# Fitting a minibinder to a tryptophan, its neighbouring prolines and an acidic loop

An exposed tryptophan, nearby prolines and a pair of aspartates pose a mixed chemical problem. The rings offer nonpolar surface to cover, while the carboxylates and exposed backbone need polar partners if they are to give up their water. This site belongs to a TY-Chap N-terminal domain-containing protein from Nocardia, and the sequence used may represent just one domain.

Target: MTEWARLSTGLAAEMMRLGAGSVLRIGEDRAESPRFAQLRQLDDRIWAELVGDRWLSPAAGAGDDGARMLRAAGWQPPNADHADNWWIEWSWPLPSARYRELAAMIVDGLRDAFGIPDPSALSYVAWDEGDGNRPLELPALGLARQN

Starting 75-residue minibinder: MEELLKELKEIPEDDPESKKKRKKVYKEIIKKEKGLEKYPDGRKFLKYALSGDDDVSSYQYEQLIKRYLKAKKKE

In silico complex, binder last:
Amino acid sequence: MTEWARLSTGLAAEMMRLGAGSVLRIGEDRAESPRFAQLRQLDDRIWAELVGDRWLSPAAGAGDDGARMLRAAGWQPPNADHADNWWIEWSWPLPSARYRELAAMIVDGLRDAFGIPDPSALSYVAWDEGDGNRPLELPALGLARQN
Amino acid sequence: MEELLKELKEIPEDDPESKKKRKKVYKEIIKKEKGLEKYPDGRKFLKYALSGDDDVSSYQYEQLIKRYLKAKKKE
């Protein structure tokens, strides 16, 4: 199993247990133009985003080729309602197979659309917006937690 | 009801028998709770609990029942 496949499996497992109000951000740590994914578990939906090129330097952005990959994978194009990020909104509860699919879409986006070479470039931060932004521990990701 | 929710929480997601074990638990939940269909979270629970093809995690079943019970208590 590759390191990217381990991340995908761990992300699916963690997402399946997120309570309403949970936010998770996976991204490059200390990069000048960091690429990231963010997801938010709500009461009746899960909301996932990949950073849009508007927020990135031209060298870091997905570009035309990355955008084509993300659209083909099923990501919705950036718009103002989603902070100019790529987005997916799915109903909750969500079947386990669909969580695995969402995790793969996030990881494949980071690896293939952005060209991030290795999960070791990534770290995470997570918190519960519904509980005073209490930090969350997501050990199945196998990533270092951001400060 | 709390004992059934504990039993549900204790089913490992990677257990090859997990779907069978969950099915046993939510059948007991359905027997005990006559009125699930009256509340949105109860209807969502029934949708997946009675489905042959789709399944949600044990955590999600637990949360649907907890939310249903909270809504029922308010009335």

Every structure and binding effect described here was predicted by computer, and none was measured. A script chose the substitutions, building each variant on the current lead, which at first was the starting design.

## The acidic loop and the proline ridge

Lys44→Leu + Arg67→Lys ranked far lower than the start. Binder Lys44 and Arg67, on the third and fourth helices, had both formed salt bridges with the target's Asp44, and Arg67 had also hydrogen-bonded to the backbone of target Asp43. The variant had no reliable docked structure. Leucine removes a charge and lysine lacks arginine's broad hydrogen-bonding head, so either could have weakened the hold on this loop.

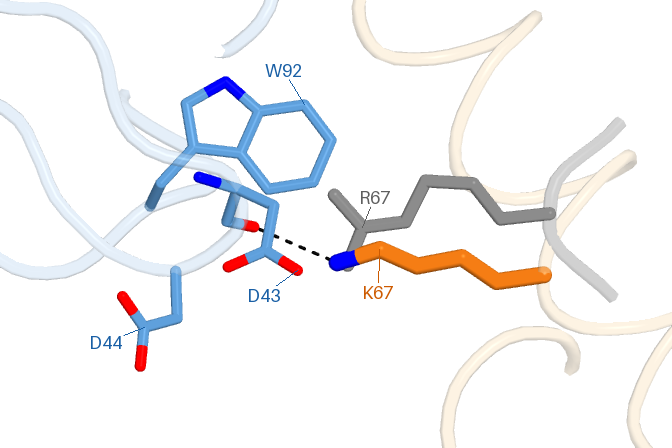
Arg67→Lys beside target Asp43, Asp44 and Trp92, with the old side chain gray, the new one orange and target residues blue. Only one of the repeated predictions is pictured each time, with dashes for its possible hydrogen bonds; some don't hold up in repeat predictions, and the text doesn't count them.

Tyr48→His + Gln63→Met also brought a large predicted loss. Binder Tyr48, on the third helix, had rested against target Pro93, and Gln63, on the fourth, against target Trp92. The model could no longer place the binder with confidence. Aromatic rings stack well on proline, and the smaller, more polar histidine may have covered it poorly, though methionine could share the blame.

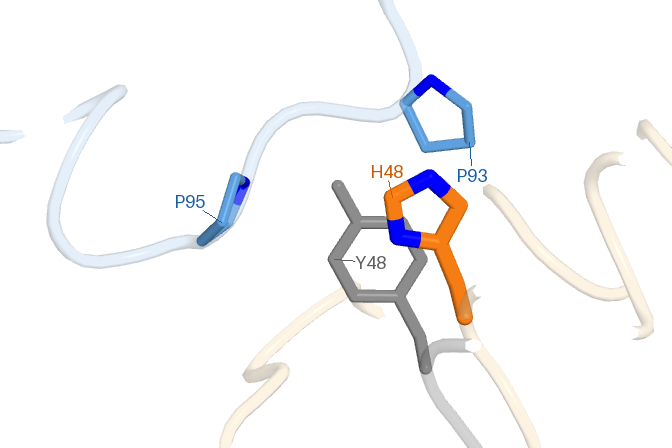
Tyr48→His with the target's Pro93 and Pro95.

Val56→Gln + Arg67→Tyr was far inferior by the score. Val56, in the binder's loop, had only grazed the target from Pro93 to Ser96. No dependable pose emerged, but tyrosine cannot replace Arg67's salt bridge, and glutamine would bring a polar amide to a largely nonpolar ridge.

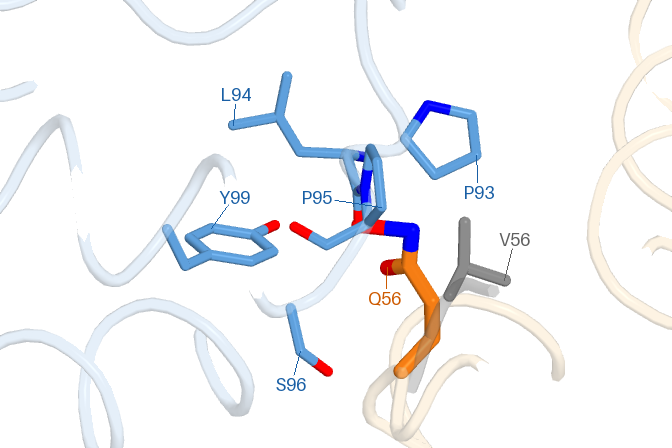
Val56→Gln along target Pro93, Leu94, Pro95, Ser96 and Tyr99.

Ser57→Gln + Arg67→Ile was predicted to be very harmful. Ser57, also in the binder's loop, had made only slight contact with target Met16 and Ser96. With the docking uncertain, the simplest suspect was isoleucine, which offers the acidic loop neither charge nor a side-chain hydrogen bond. Crowding by glutamine was also possible.

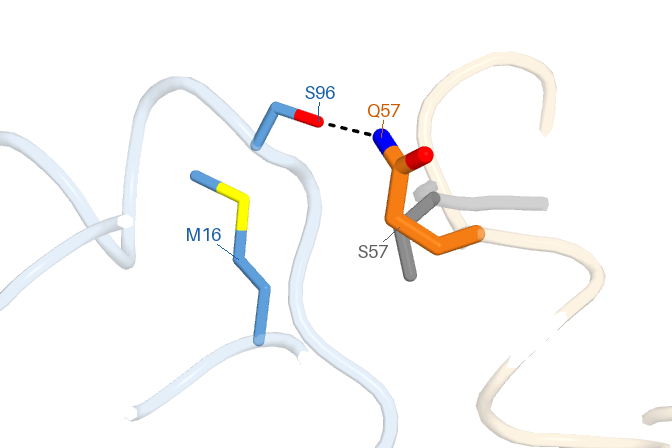
Ser57→Gln near the target's Met16 and Ser96.

## Around the target's Trp92

Val56→Leu + Gln63→Arg produced a large predicted gain and became the current lead. The longer Leu56 packed against target Pro93, which valine had merely brushed. Arg63 kept the contact with target Trp92, added one with Ala20 and hydrogen-bonded to the Asp43 backbone. Arginine plausibly suits this spot because it can lie along an aromatic ring while donating hydrogen bonds beyond it.

Binder Gln60 shifted too, gaining contact with target Tyr99 while losing its hydrogen bond to Trp92 and its packing on Pro93. The credit belonged to the two substitutions jointly.

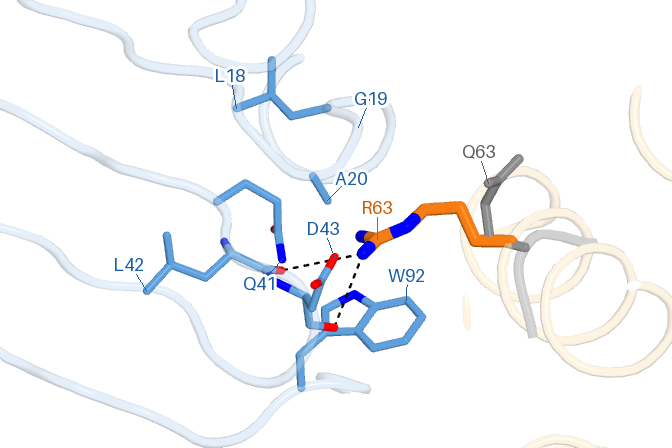
Gln63→Arg among target residues including Ala20, Leu42, Asp43 and Trp92.

Asp54→Glu + Arg63→Gln ranked lower than the new lead. In the binder's loop, Glu54 only skimmed target Pro95, where aspartate had packed. Gln63 still lay on target Trp92 but reached neither Ala20 nor the Asp43 backbone. Binder Tyr59 picked up target Gly19, while Gln60 lost Tyr99. The shorter reach at position 63 was a plausible cause, though it was not tested alone.

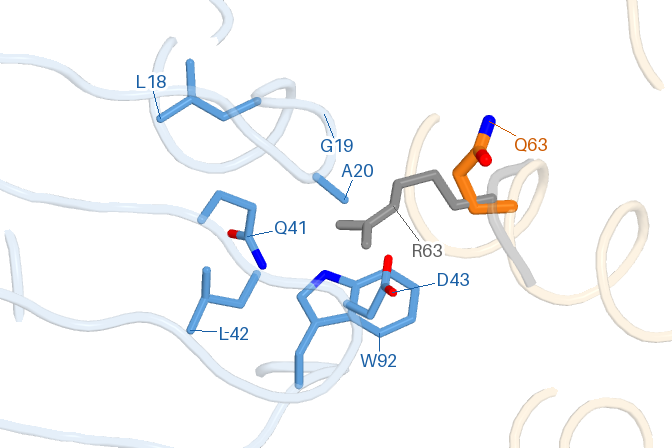
Arg63→Gln with nearby target residues including Ala20, Asp43 and Trp92.

Leu56→Val + Gln60→Leu made binding much less likely, by the model, and left no trustworthy pose. Binder Leu56 had covered target Pro93, while Gln60, on the fourth helix, had packed against target Trp92 and Tyr99 and hydrogen-bonded to the Leu94 backbone. Valine had docked in the starting design, which cast suspicion on Leu60, whose side chain cannot satisfy the polar groups there.

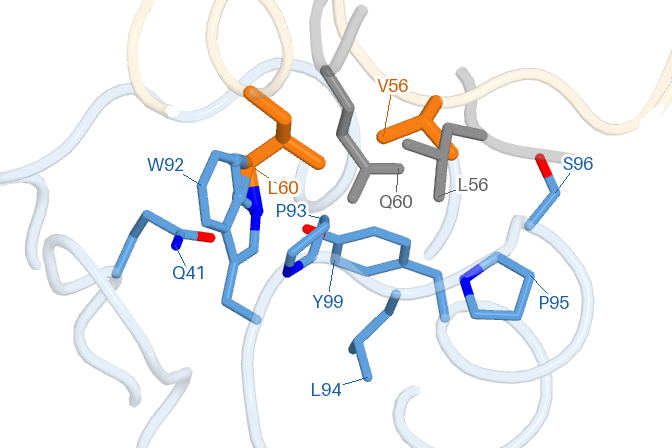
Gln60→Leu + Leu56→Val facing target residues including Trp92, Pro93, Leu94 and Tyr99.

Lys44→Arg + Arg63→Phe was inferior by the score. Binder Phe63 spread over target Arg17, Leu18, Gly19 and Trp92, but gave up Ala20 and the hydrogen bond to Asp43. Binder Arg44 touched target Pro93, as lysine had in the lead, yet both it and Arg67 lacked salt bridges to target Asp44. The added packing apparently did not repay the lost polar contacts.

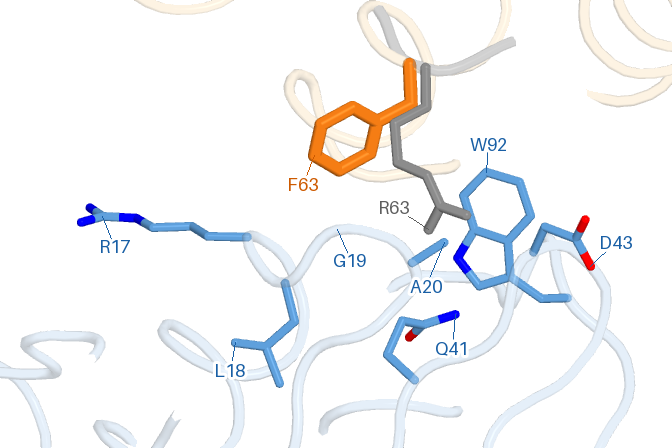
Arg63→Phe among target residues including Arg17, Leu18, Gly19, Asp43 and Trp92.

## The binder's loop and the helices on either side

Asp55→Ile + Ser57→Pro ranked far lower. Binder Ile55 preserved the backbone-to-backbone hydrogen bond with target Ser96. In the current lead, however, Ser57 had hydrogen-bonded to the backbone of target Met16 and, through its own backbone, to Ser96. Pro57 packed against target Met16, Ser96 and Tyr99 but made neither bond, consistent with its lack of a hydroxyl and a backbone NH.

Binder Gln60 also traded its bond with target Leu94 for bonds to Trp92 and the Met16 backbone. Proline seemed the likelier problem, although isoleucine could have disturbed the loop as well.

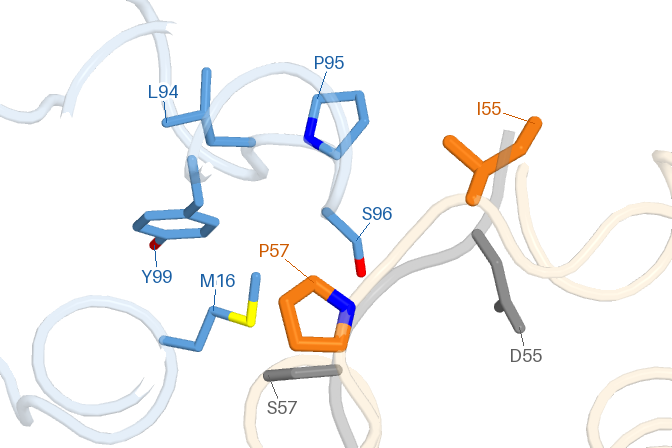
Ser57→Pro + Asp55→Ile beside target Met16, Leu94, Pro95, Ser96 and Tyr99.

Leu64→Phe + Arg67→Leu led to a steep predicted loss. Leu64, on the binder's fourth helix, had nestled against target Trp92 and Pro93. No convincing complex was found. Phenylalanine may have been too bulky, and leucine at position 67 could not pair with target Asp43 or Asp44.

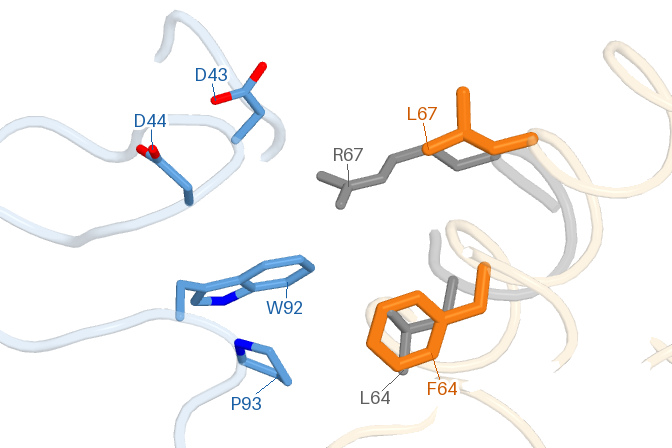
Leu64→Phe + Arg67→Leu with target Asp43, Asp44, Trp92 and Pro93.

Lys44→Ala + Leu56→Glu was predicted to be strongly harmful, and the binder's placement became uncertain. Both original side chains had touched target Pro93, and Lys44 had paired with target Asp44. Alanine is too short for either job, while glutamate would put a charge where leucine had covered a nonpolar ring.

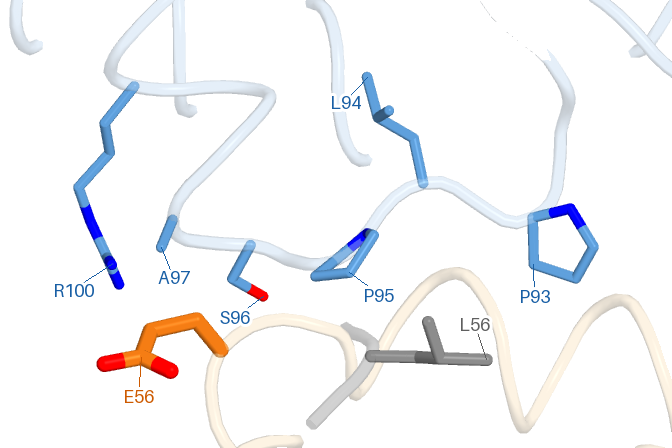
Leu56→Glu, laid onto the earlier design's pose, near target residues including Pro93, Pro95 and Arg100.

Ser57→Asn + Leu64→Val fell far below the current lead in the ranking. Without a reliable pose, the reason remained open. Asparagine may not have fitted where the binder's small serine bonded to target Met16 and Ser96. Valine, shorter than leucine and less comfortable in a helix, may have covered target Trp92 and Pro93 less well.

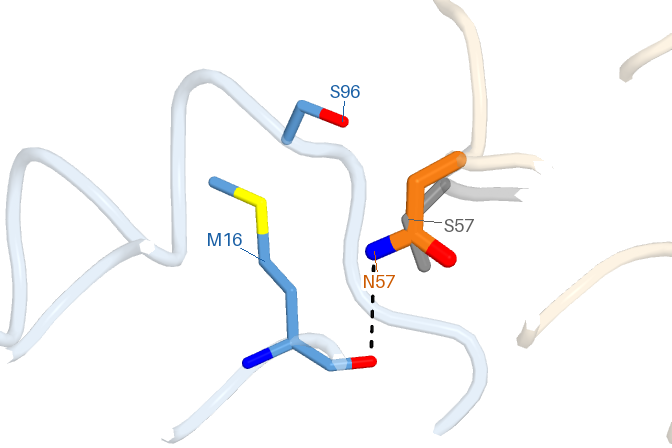
Ser57→Asn next to the target's Met16 and Ser96.

## The fourth helix and its neighbours

Lys44→Arg + Arg63→Glu was less likely to bind, by the model. Binder Arg44 lost the salt bridge to target Asp44 and hardly reached Pro93. Glu63 stayed on target Trp92 but lost Ala20 and the Asp43 backbone, as might be expected of a carboxylate that cannot donate a hydrogen bond and sits near an acidic loop. Binder Tyr59 gained target Leu18 and Arg67 gained Trp92, while Gln60 lost Tyr99.

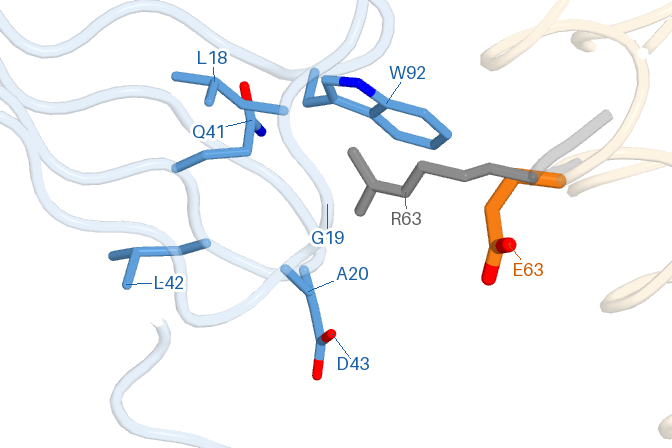
Arg63→Glu among target residues including Ala20, Asp43 and Trp92.

Asp54→Glu + Gln60→Asp was superior by the score and was carried forward as the current lead. Binder Asp60 hydrogen-bonded to both target Trp92 and Tyr99 and still packed on Trp92. It gave up glutamine's bond to the Leu94 backbone and its packing on Tyr99, and binder Leu64 lost contact with target Pro93.

A carboxylate is a good acceptor for an indole NH and a phenolic hydroxyl, which could explain the gain. Glu54 simply maintained the packing on target Pro95 and had earlier appeared in a lower-ranked variant. Asp60 was therefore the likelier contributor, though it was never isolated.

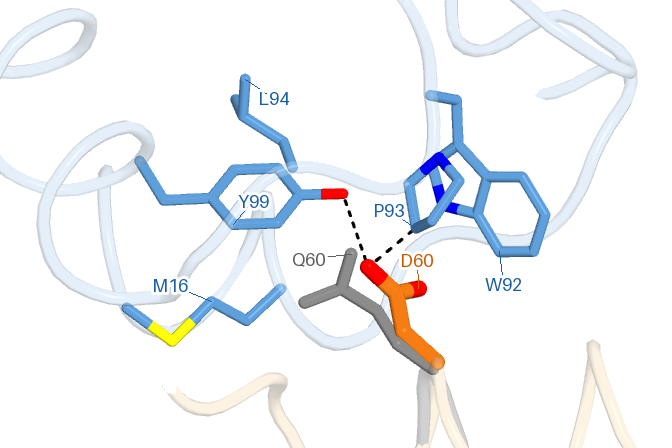
Gln60→Asp with target Met16, Trp92, Pro93, Leu94 and Tyr99.

Ser18→Ala + Tyr59→Ser came out as a predicted loss. Position 18, on the binder's second helix, had no persistent target contact before or after. Binder Tyr59 had packed against target Arg17, whereas serine only brushed Met16 and Arg17. Losing the ring was the more direct explanation, although an effect of alanine on the binder's fold could not be excluded.

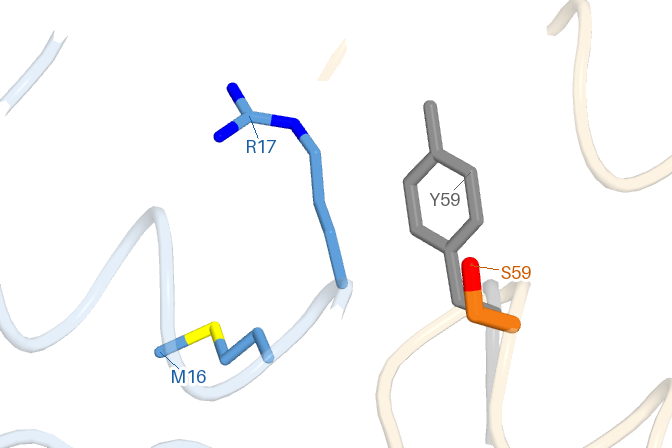
Tyr59→Ser beside the target's Met16 and Arg17.

Leu64→Trp + Arg67→Tyr ranked much lower and could not be docked reliably. Binder Leu64 had lain against target Trp92, with Arg67 holding Asp43 and Asp44. Two large aromatics may have crowded this end of the helix, and the positive charge at position 67 was gone.

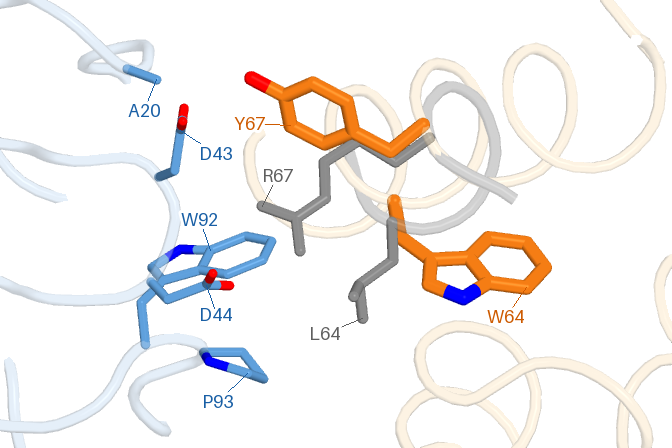
Arg67→Tyr + Leu64→Trp, laid onto the earlier design's pose, near target Ala20, Asp43, Asp44, Trp92 and Pro93.

Tyr48→Met + Leu64→Glu was markedly inferior by the score, with no settled pose. In the current lead, binder Tyr48 spanned target Pro93 and Pro95. Methionine lacks that flat face, and glutamate would replace leucine's nonpolar contact on target Trp92 with a charge. Either could account for the result.

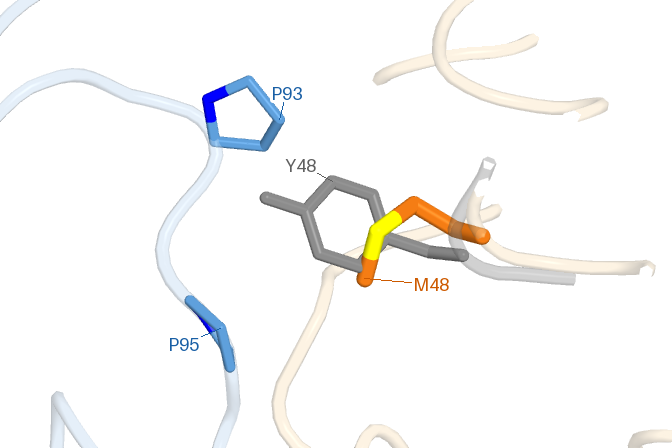
Tyr48→Met, laid onto the earlier design's pose, with target Pro93 and Pro95.

## What this surface asks of a binder

The best design combined Asp54→Glu + Val56→Leu + Gln60→Asp + Gln63→Arg. It ranked far higher than the start and had a confidently predicted interface.

Final design: MEELLKELKEIPEDDPESKKKRKKVYKEIIKKEKGLEKYPDGRKFLKYALSGDEDLSSYDYERLIKRYLKAKKKE

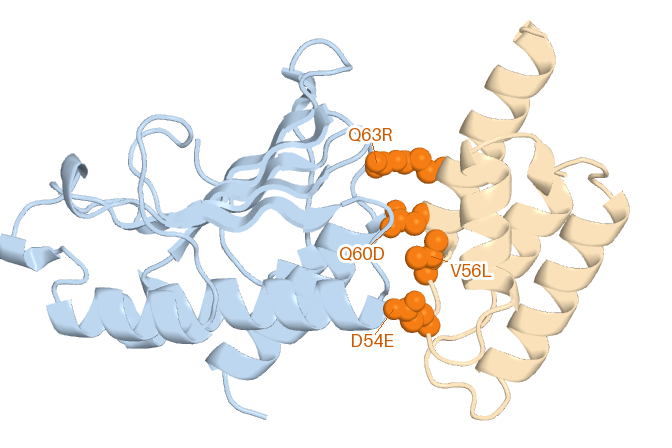
The final complex, with the target pale blue, the binder pale orange and the side chains that differ from the start shown as orange spheres.

Because substitutions came in pairs, the preferences at single positions are inferences. At the acidic loop, the predictions favor binder Lys44 and Arg67 paired with target Asp44. They also favor Arg63, which in the final design lay across target Trp92 and Ala20 and bonded to the backbones of Leu42 and Asp43.

Around the target's rings, they favor an aromatic Tyr48 over Pro93 and Pro95, medium-sized nonpolar leucines at binder positions 56 and 64, and a short acceptor, Asp60, for Trp92 and Tyr99. At the edge, a small Ser57 bonded to the backbone of target Met16, Tyr59 covered target Arg17, and the backbone of binder Asp55 paired with target Ser96. Either acidic residue at binder position 54 could pack on target Pro95.

The predictions argue against removing positive charge near the acidic loop, placing carboxylates at binder positions 56, 63 or 64, and changing the size of Leu64. Even like-charged swaps of Lys44 or Arg67 appeared only in lower-ranked variants, as did every trade of a hydrogen-bonding side chain for a nonpolar one at positions 57, 60, 63 and 67.